The target is an HPt domain-containing protein from Candidatus Roizmanbacteria, possibly just one domain of it.

Target sequence: MPVDLNEYKQLYLETASDKLSEMTDLLSAVEQRHDPKAQADFHRLAHSIKSQSLVMGYYQLGLAGKILEALFRAVQKDQIKLDTNIFEIIKKTLNAMNQSLISIQSQQGELNLSHEIQSLEEHTKIRLLDP

Starting nanobody, numbered sequentially along its chain: DVQLVESGGGLVQPGGSLRLSCAYSGSTRSIIEMDWYRQAPGKERELVAGIDLLGSVFADSTNYADSVKGRFTISRDSAKNTVYLQMNSLKPEDTAVYYCNALTVRNYQVSDYWGQGTQVTVSS

A model of the two together, with the target as the first chain:
């Protein structure tokens, strides 16, 4: 349909940047206080990033959002415990997602996030596909 | 490639029920998520319900938009390659075109696939 993708792109970038900033703050609350509300809010925002990125065609950002969503769903169900190493990987992933938004804003397209996604798979029980 | 075909839409009175089906075919082993979206006239497309197929470590996980929790149920019959959306206690606000979406992954490359949609109309 003849939608001006530049208008949607700017709205996406602003809202995604706000969500990543909030997720960073929520991650600190989870790390420091094991806050269940922060866990749930992080999960909700990860889901939103995934959905909105996929609609825009930013598939690397969408996949990063999906694995973070799955991770925090598992955390909420007490199926995965976050240790210091996993927290650091999540922080690096959020930073890489932010850099990807900056790259999109600069007309350079989204960044490849496969290293960050693979690192999450390797250090958690989350797998994209069945073994 | 994945093909999706929705069915089960129609006209129903408030308080009624419908069951939507999404038959999927093709490269189905690459699917990591199946979702139902809806789009009402003049509104943005919104996620209604999803079923997460990430790795067998966890049972299939479902999620729902707040507006449909307790009324809608997503389920999967893998033997029939079909995802269902059971919609109970329907309200006029549920009127929309409902779309099935499949998210697929190959070597960390993502594709998604959409059906053509099925109309649900809730009216007296």

All structures and binding outcomes here come from computational prediction, and none is measured.

The binder's D112, in CDR3, rests against the target's Y59 and hydrogen bonds to it. What does D112A do?

Prediction: The swap is expected to enhance affinity, and this mutant becomes the reference, the design on which new mutants are built and against which they are judged. A112 still touches Y59 without the hydrogen bond, while binder V105 leaves target L63. Perhaps that bond does not repay the cost of partly burying a charge.

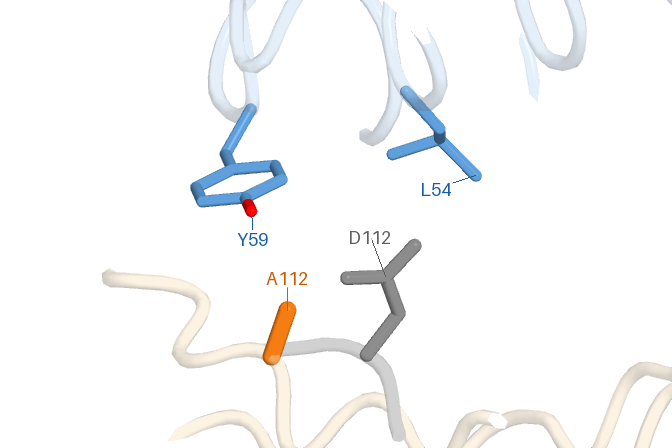
D112A beside target L54 and Y59, with the old side chain gray, the new one orange and target residues blue. These views use one predicted model apiece and draw its polar contacts as dashes; some don't hold up in repeat predictions, and the text doesn't count them.

S30 in CDR1 only grazes target L129, while V110 in CDR3 lies against target Y59 and L63. What follows from S30K with V110A?

Prediction: Modelled affinity rises sharply, and both swaps join the reference. K30 still only grazes L129. A110 keeps both neighbors and adds a backbone hydrogen bond to target Q60 as binder Y108 loses its own, and the binder's framework residue Y37 meets target S51. The smaller alanine may let the loop settle closer, though neither swap can be credited alone.

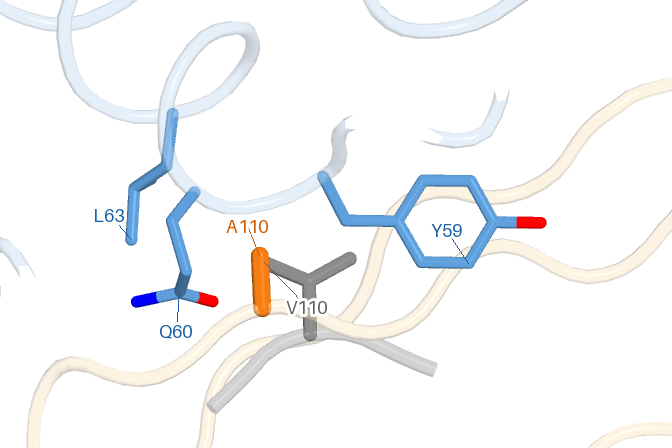
V110A with target Y59, Q60 and L63.

S56 in CDR2 makes a backbone hydrogen bond to target D130, and L103 in CDR3 leans on target L54. How does S56A with L103V fare?

Prediction: The pair is computed to be strongly unfavorable. Both contacts survive, but binder G55 loses its backbone bond to target L128, and binder D52 comes near the like-charged target E69. A small shift in docking may be responsible, and either swap could cause it.

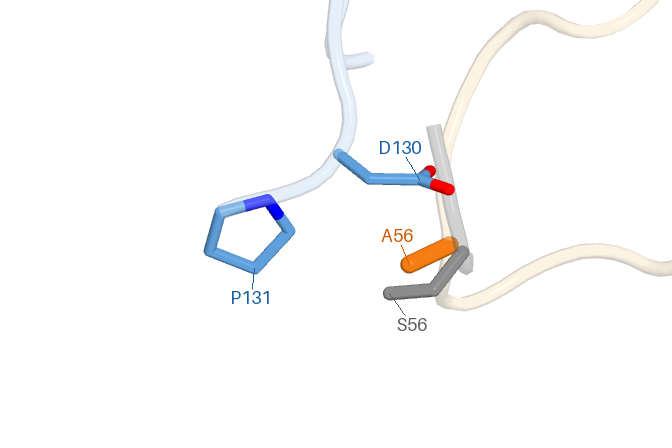
S56A with target D130 and P131.

Y108 in CDR3 nestles among target S114, I117, Q118, E121 and L128, with a hydrogen bond to E121 and a backbone one to S114. What is the effect of Y108S?

Prediction: Computed affinity falls steeply. S108 offers just a hydrogen bond to Q118, and other links give way, including the salt bridge from binder D52 to target R73. Serine is probably too small to cover the helical surface under the ring.

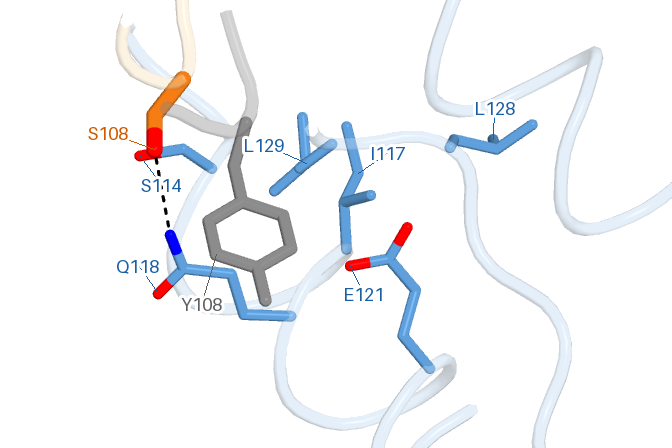
Y108S with target S114, I117, Q118, E121 and L128.

I32 in CDR1 touches target K66 and L128 and makes a backbone hydrogen bond to K66. What if I32F is combined with Y108F, which removes the hydroxyl from the tyrosine bonded to target E121?

Prediction: The predicted effect is strongly negative. The binder cannot be placed reliably, so there are no contacts to explain the result or to separate the two swaps.

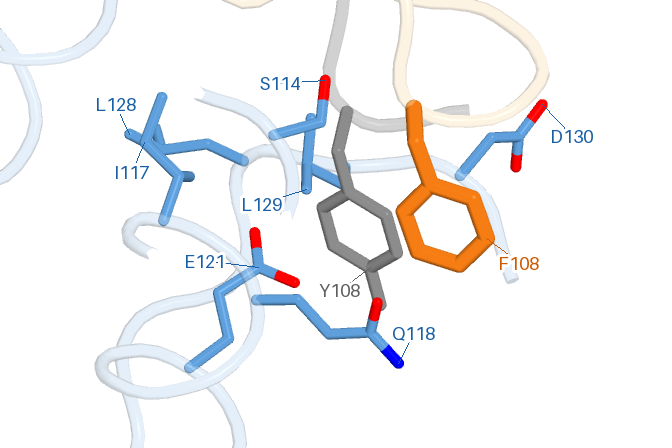
Y108F with target S114, I117, Q118, E121 and L128 to D130.

V105 in CDR3 sits against L128 and L129 in the target's tail. What happens with V105L?

Prediction: This swap is expected to reduce affinity greatly. L105 keeps both leucines and also reaches target L63, but binder G55 loses its backbone bond to L128 and binder E33 no longer packs against target K66. The extra bulk may wedge neighboring loops out of position.

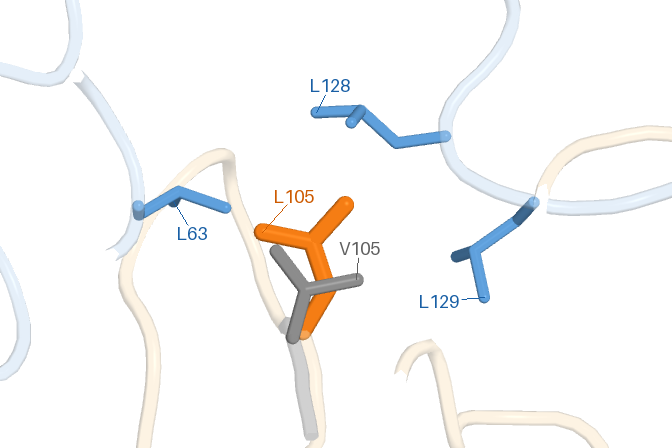
V105L with target L63, L128 and L129.

The binder's own L54, in CDR2, presses against target K66 and L128. How does L54Q compare?

Prediction: It is computed to be unfavorable. Q54 merely brushes target L128 and L129, and binder I32 and G55 each lose a backbone bond. A polar amide seems a poor substitute for leucine between a target leucine and the hydrocarbon stem of a lysine.

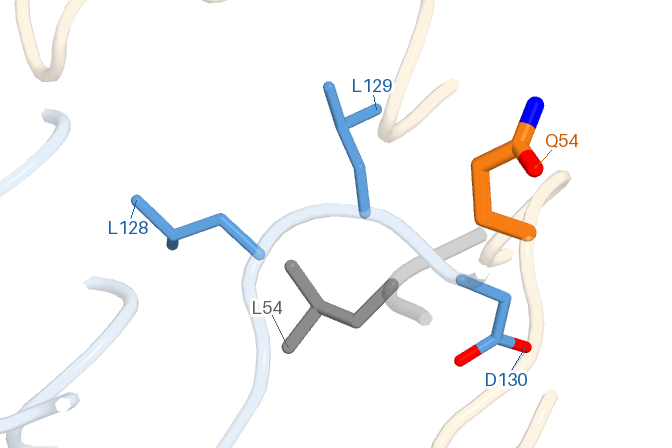
L54Q with target L128, L129 and D130, the old binder laid onto the new pose.

Binder L103 makes a nonpolar contact with target L54. What comes of L103K?

Prediction: The swap is predicted to be very harmful. No dependable arrangement of the complex emerges, so contacts offer no explanation. Burying a charge beside a leucine is one plausible cost.

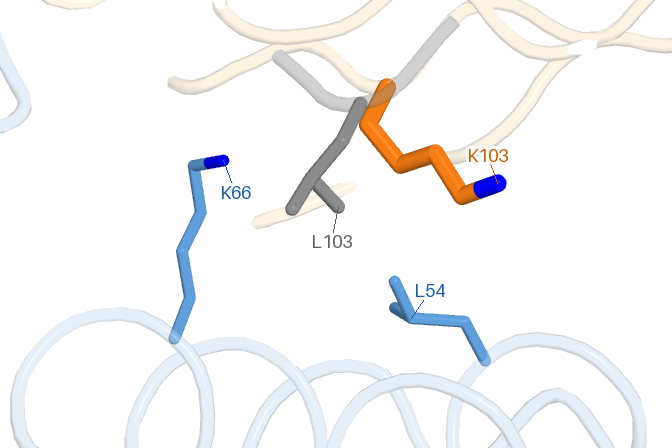
L103K with target L54 and K66.

The ring of binder Y108 spans the target helix from S114 to E121 and touches L128. What does the branched side chain of Y108T do there?

Prediction: Modelled affinity drops far below that of the reference. T108 touches target S114 and Q118, hydrogen bonds to S114 and makes a backbone bond to Q60, but misses I117, E121 and L128. Binder G55 also loses its backbone pairing with the tail. As with serine, new polar bonds apparently cannot replace the ring's reach.

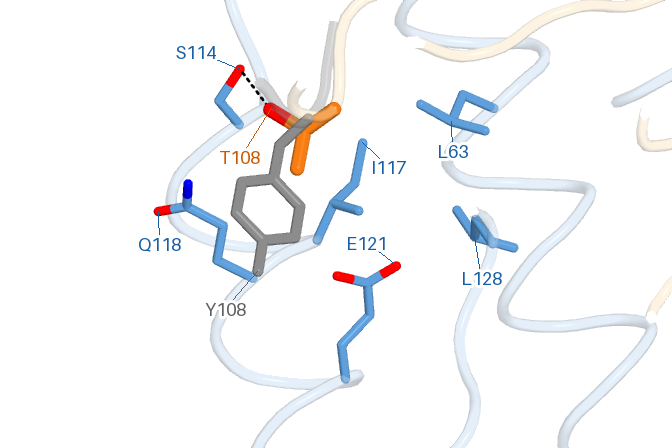
Y108T with target L63, S114, I117, Q118, E121 and L128.

Binder I32 lies against target K66 and L128, whereas S111 in CDR3 hardly meets target Y59. What is the result of I32H with S111G?

Prediction: Together they are expected to reduce affinity substantially. H32 lies on target L129 and D130 instead, G111 stays marginal, and binder E33 loses its packing on target K50 and K66. Disruption around these lysines is a likely cause, although glycine could also loosen CDR3.

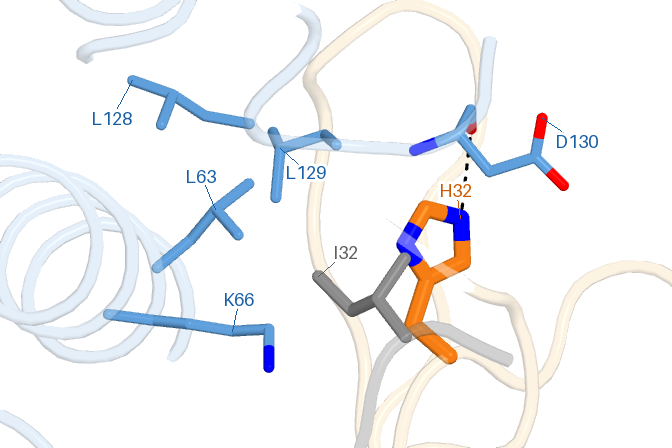
I32H with target L63, K66, L128, L129 and D130.

D52 in CDR2 forms salt bridges with target K66 and R73. What does D52T change?

Prediction: The predicted effect is negative. T52 touches K66 and hydrogen bonds to it, while binder I32 lets go of that lysine. A salt bridge appears between binder D35 and target K50, but it seems not to compensate for the charge pairing lost at position 52.

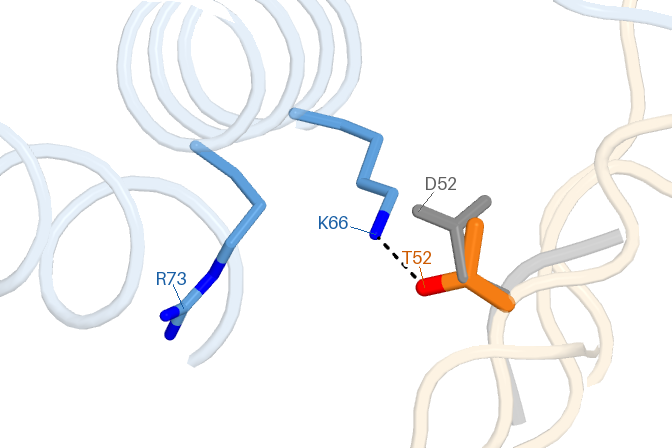
D52T with target K66 and R73.

Binder D52 pairs with target K66 and R73, and binder L103 contacts target L54. What about D52Y with L103Y?

Prediction: This mutant is computed to be highly unfavorable. Its placement is too uncertain to read contacts from. Lost charge and crowding by either ring are both possible causes.

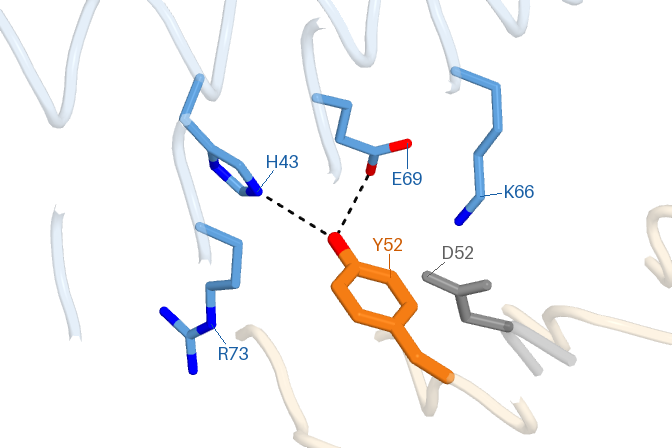
D52Y with target H43, K66, E69 and R73.

E33 in CDR1 lies along target K50 and K66 and forms salt bridges with both, close to the like-charged E69. Binder A110 touches target Y59 and L63 and makes a backbone bond to Q60. How does E33Q with A110S turn out?

Prediction: Expected affinity falls a long way. Q33 touches and hydrogen bonds to K66, but both of the glutamate's bridges are gone. S110 adds hydrogen bonds to Q60 and the Y59 backbone while giving up its packing on Y59. The lost attraction may outweigh any relief from E69, though the serine could share the blame.

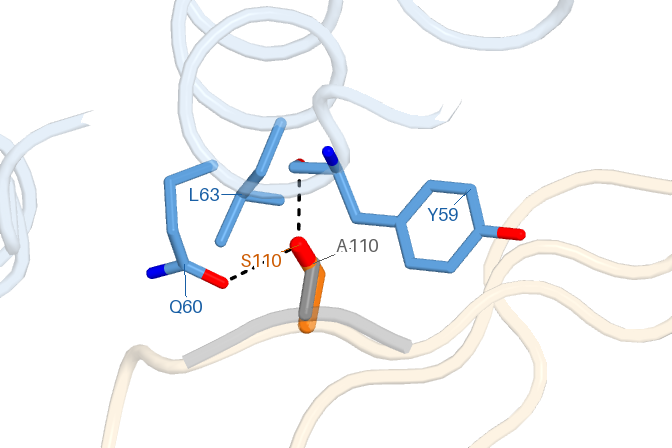
A110S with target Y59, Q60 and L63.

Binder L54 lies against both K66 and L128 of the target. What happens with L54P?

Prediction: Proline here is predicted to be very harmful. P54 has no lasting contact with the target, and binder I32 loses its backbone bond to K66. As with glutamine, the missing leucine packing probably matters, and proline may also distort CDR2.

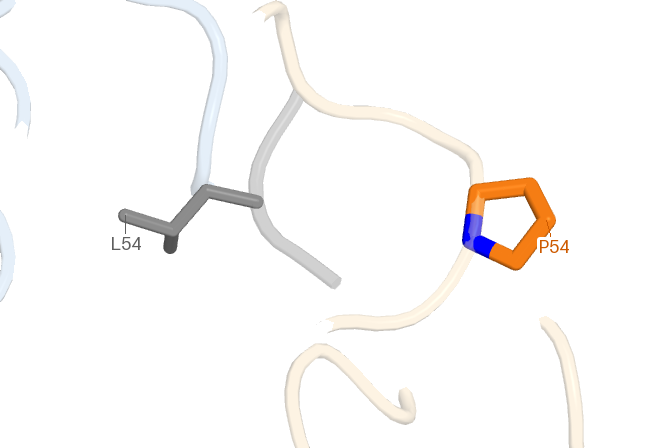
L54P, the old binder laid onto the new pose, with no target residue near enough to draw.

G55 in CDR2 hydrogen bonds backbone to backbone with target R127 and L128, and binder S111 skims target Y59. What do G55P and S111I do together?

Prediction: Computed affinity rises, and both swaps enter the reference. P55 trades those bonds for packing along target R127, L128, L129 and D130, and binder S56 loses its bond to D130. I111 still only skims Y59. Proline may supply more surface and a stiffer loop, but its share is not isolated.

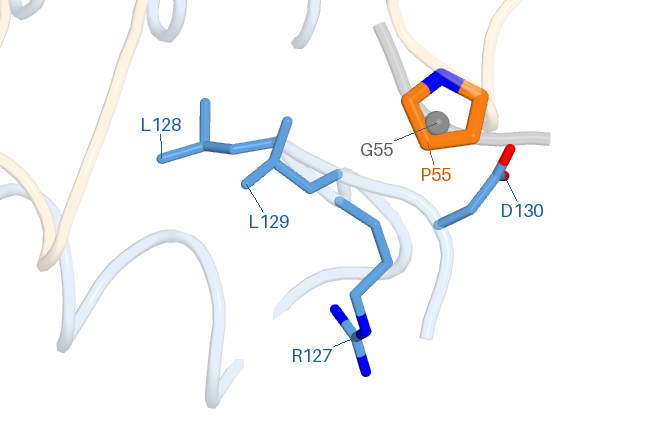
G55P with target R127, L128, L129 and D130.

Binder S56 now just grazes target K125, while binder Y108 retains its seat on the target helix and its bond to E121. What is the effect of S56R with Y108F?

Prediction: The pair is expected to reduce affinity. R56 lands near the like-charged target R127. F108 touches target S114, Q118 and L129, but loses I117, E121, L128 and the tyrosine's hydrogen bonds. Repulsion, the missing hydroxyl or both could account for the decline.

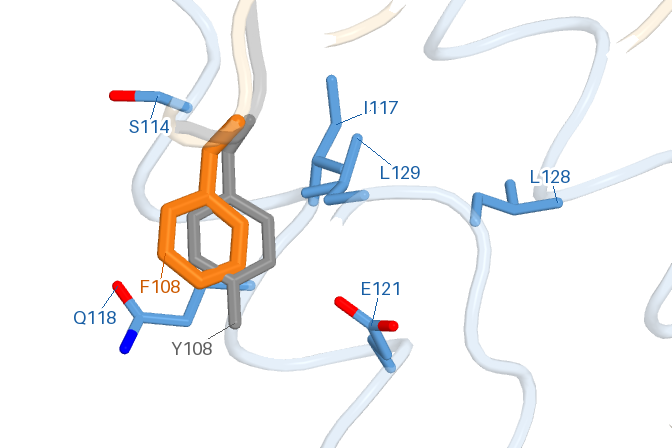
Y108F with target S114, I117, Q118, E121, L128 and L129.

The best design overall carries S30K, G55P, V110A, S111I and D112A. Its predicted affinity is far above that of the starting nanobody, and its interface is modelled with confidence.

Final sequence: DVQLVESGGGLVQPGGSLRLSCAYSGSTRKIIEMDWYRQAPGKERELVAGIDLLPSVFADSTNYADSVKGRFTISRDSAKNTVYLQMNSLKPEDTAVYYCNALTVRNYQAIAYWGQGTQVTVSS

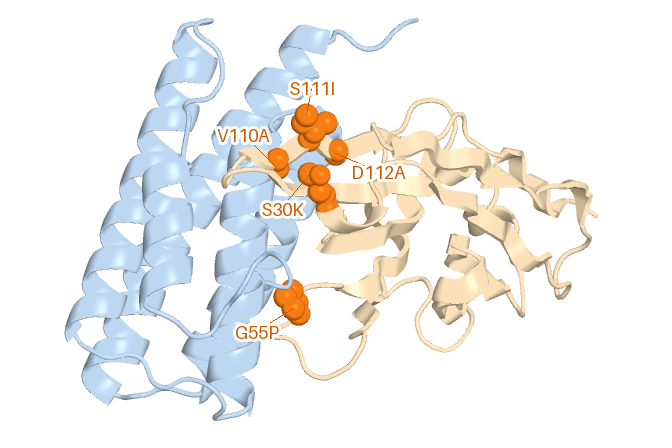
The whole final complex, target pale blue and binder pale orange, with side chains that differ from the start as orange spheres.

The predictions favor a binder that meets this target's lysines with acids and its leucines with nonpolar side chains of the right size. Binder E33 pairs with target K50 and K66, and binder D52 with K66, while binder I32 and L54 flank that same lysine. Tyrosine is preferred at binder position 108, where it covers the target helix from S114 to E121 and bonds to E121. Leucine at 103 suits target L54, and valine at 105 suits target L63, L128 and L129.

Beside target Y59, the predictions favor alanine at binder position 112. They also support alanine at 110 and proline at 55 against the target's tail, although each arrives with a partner swap. They disfavor small polar residues at binder position 108, extra bulk at 105, lysine at 103, glutamine or proline at 54, and loss of the acid at 52. On the less certain evidence of paired swaps, they also discourage rings at 32, a neutral residue at 33 and a positive charge at 56, next to target R127.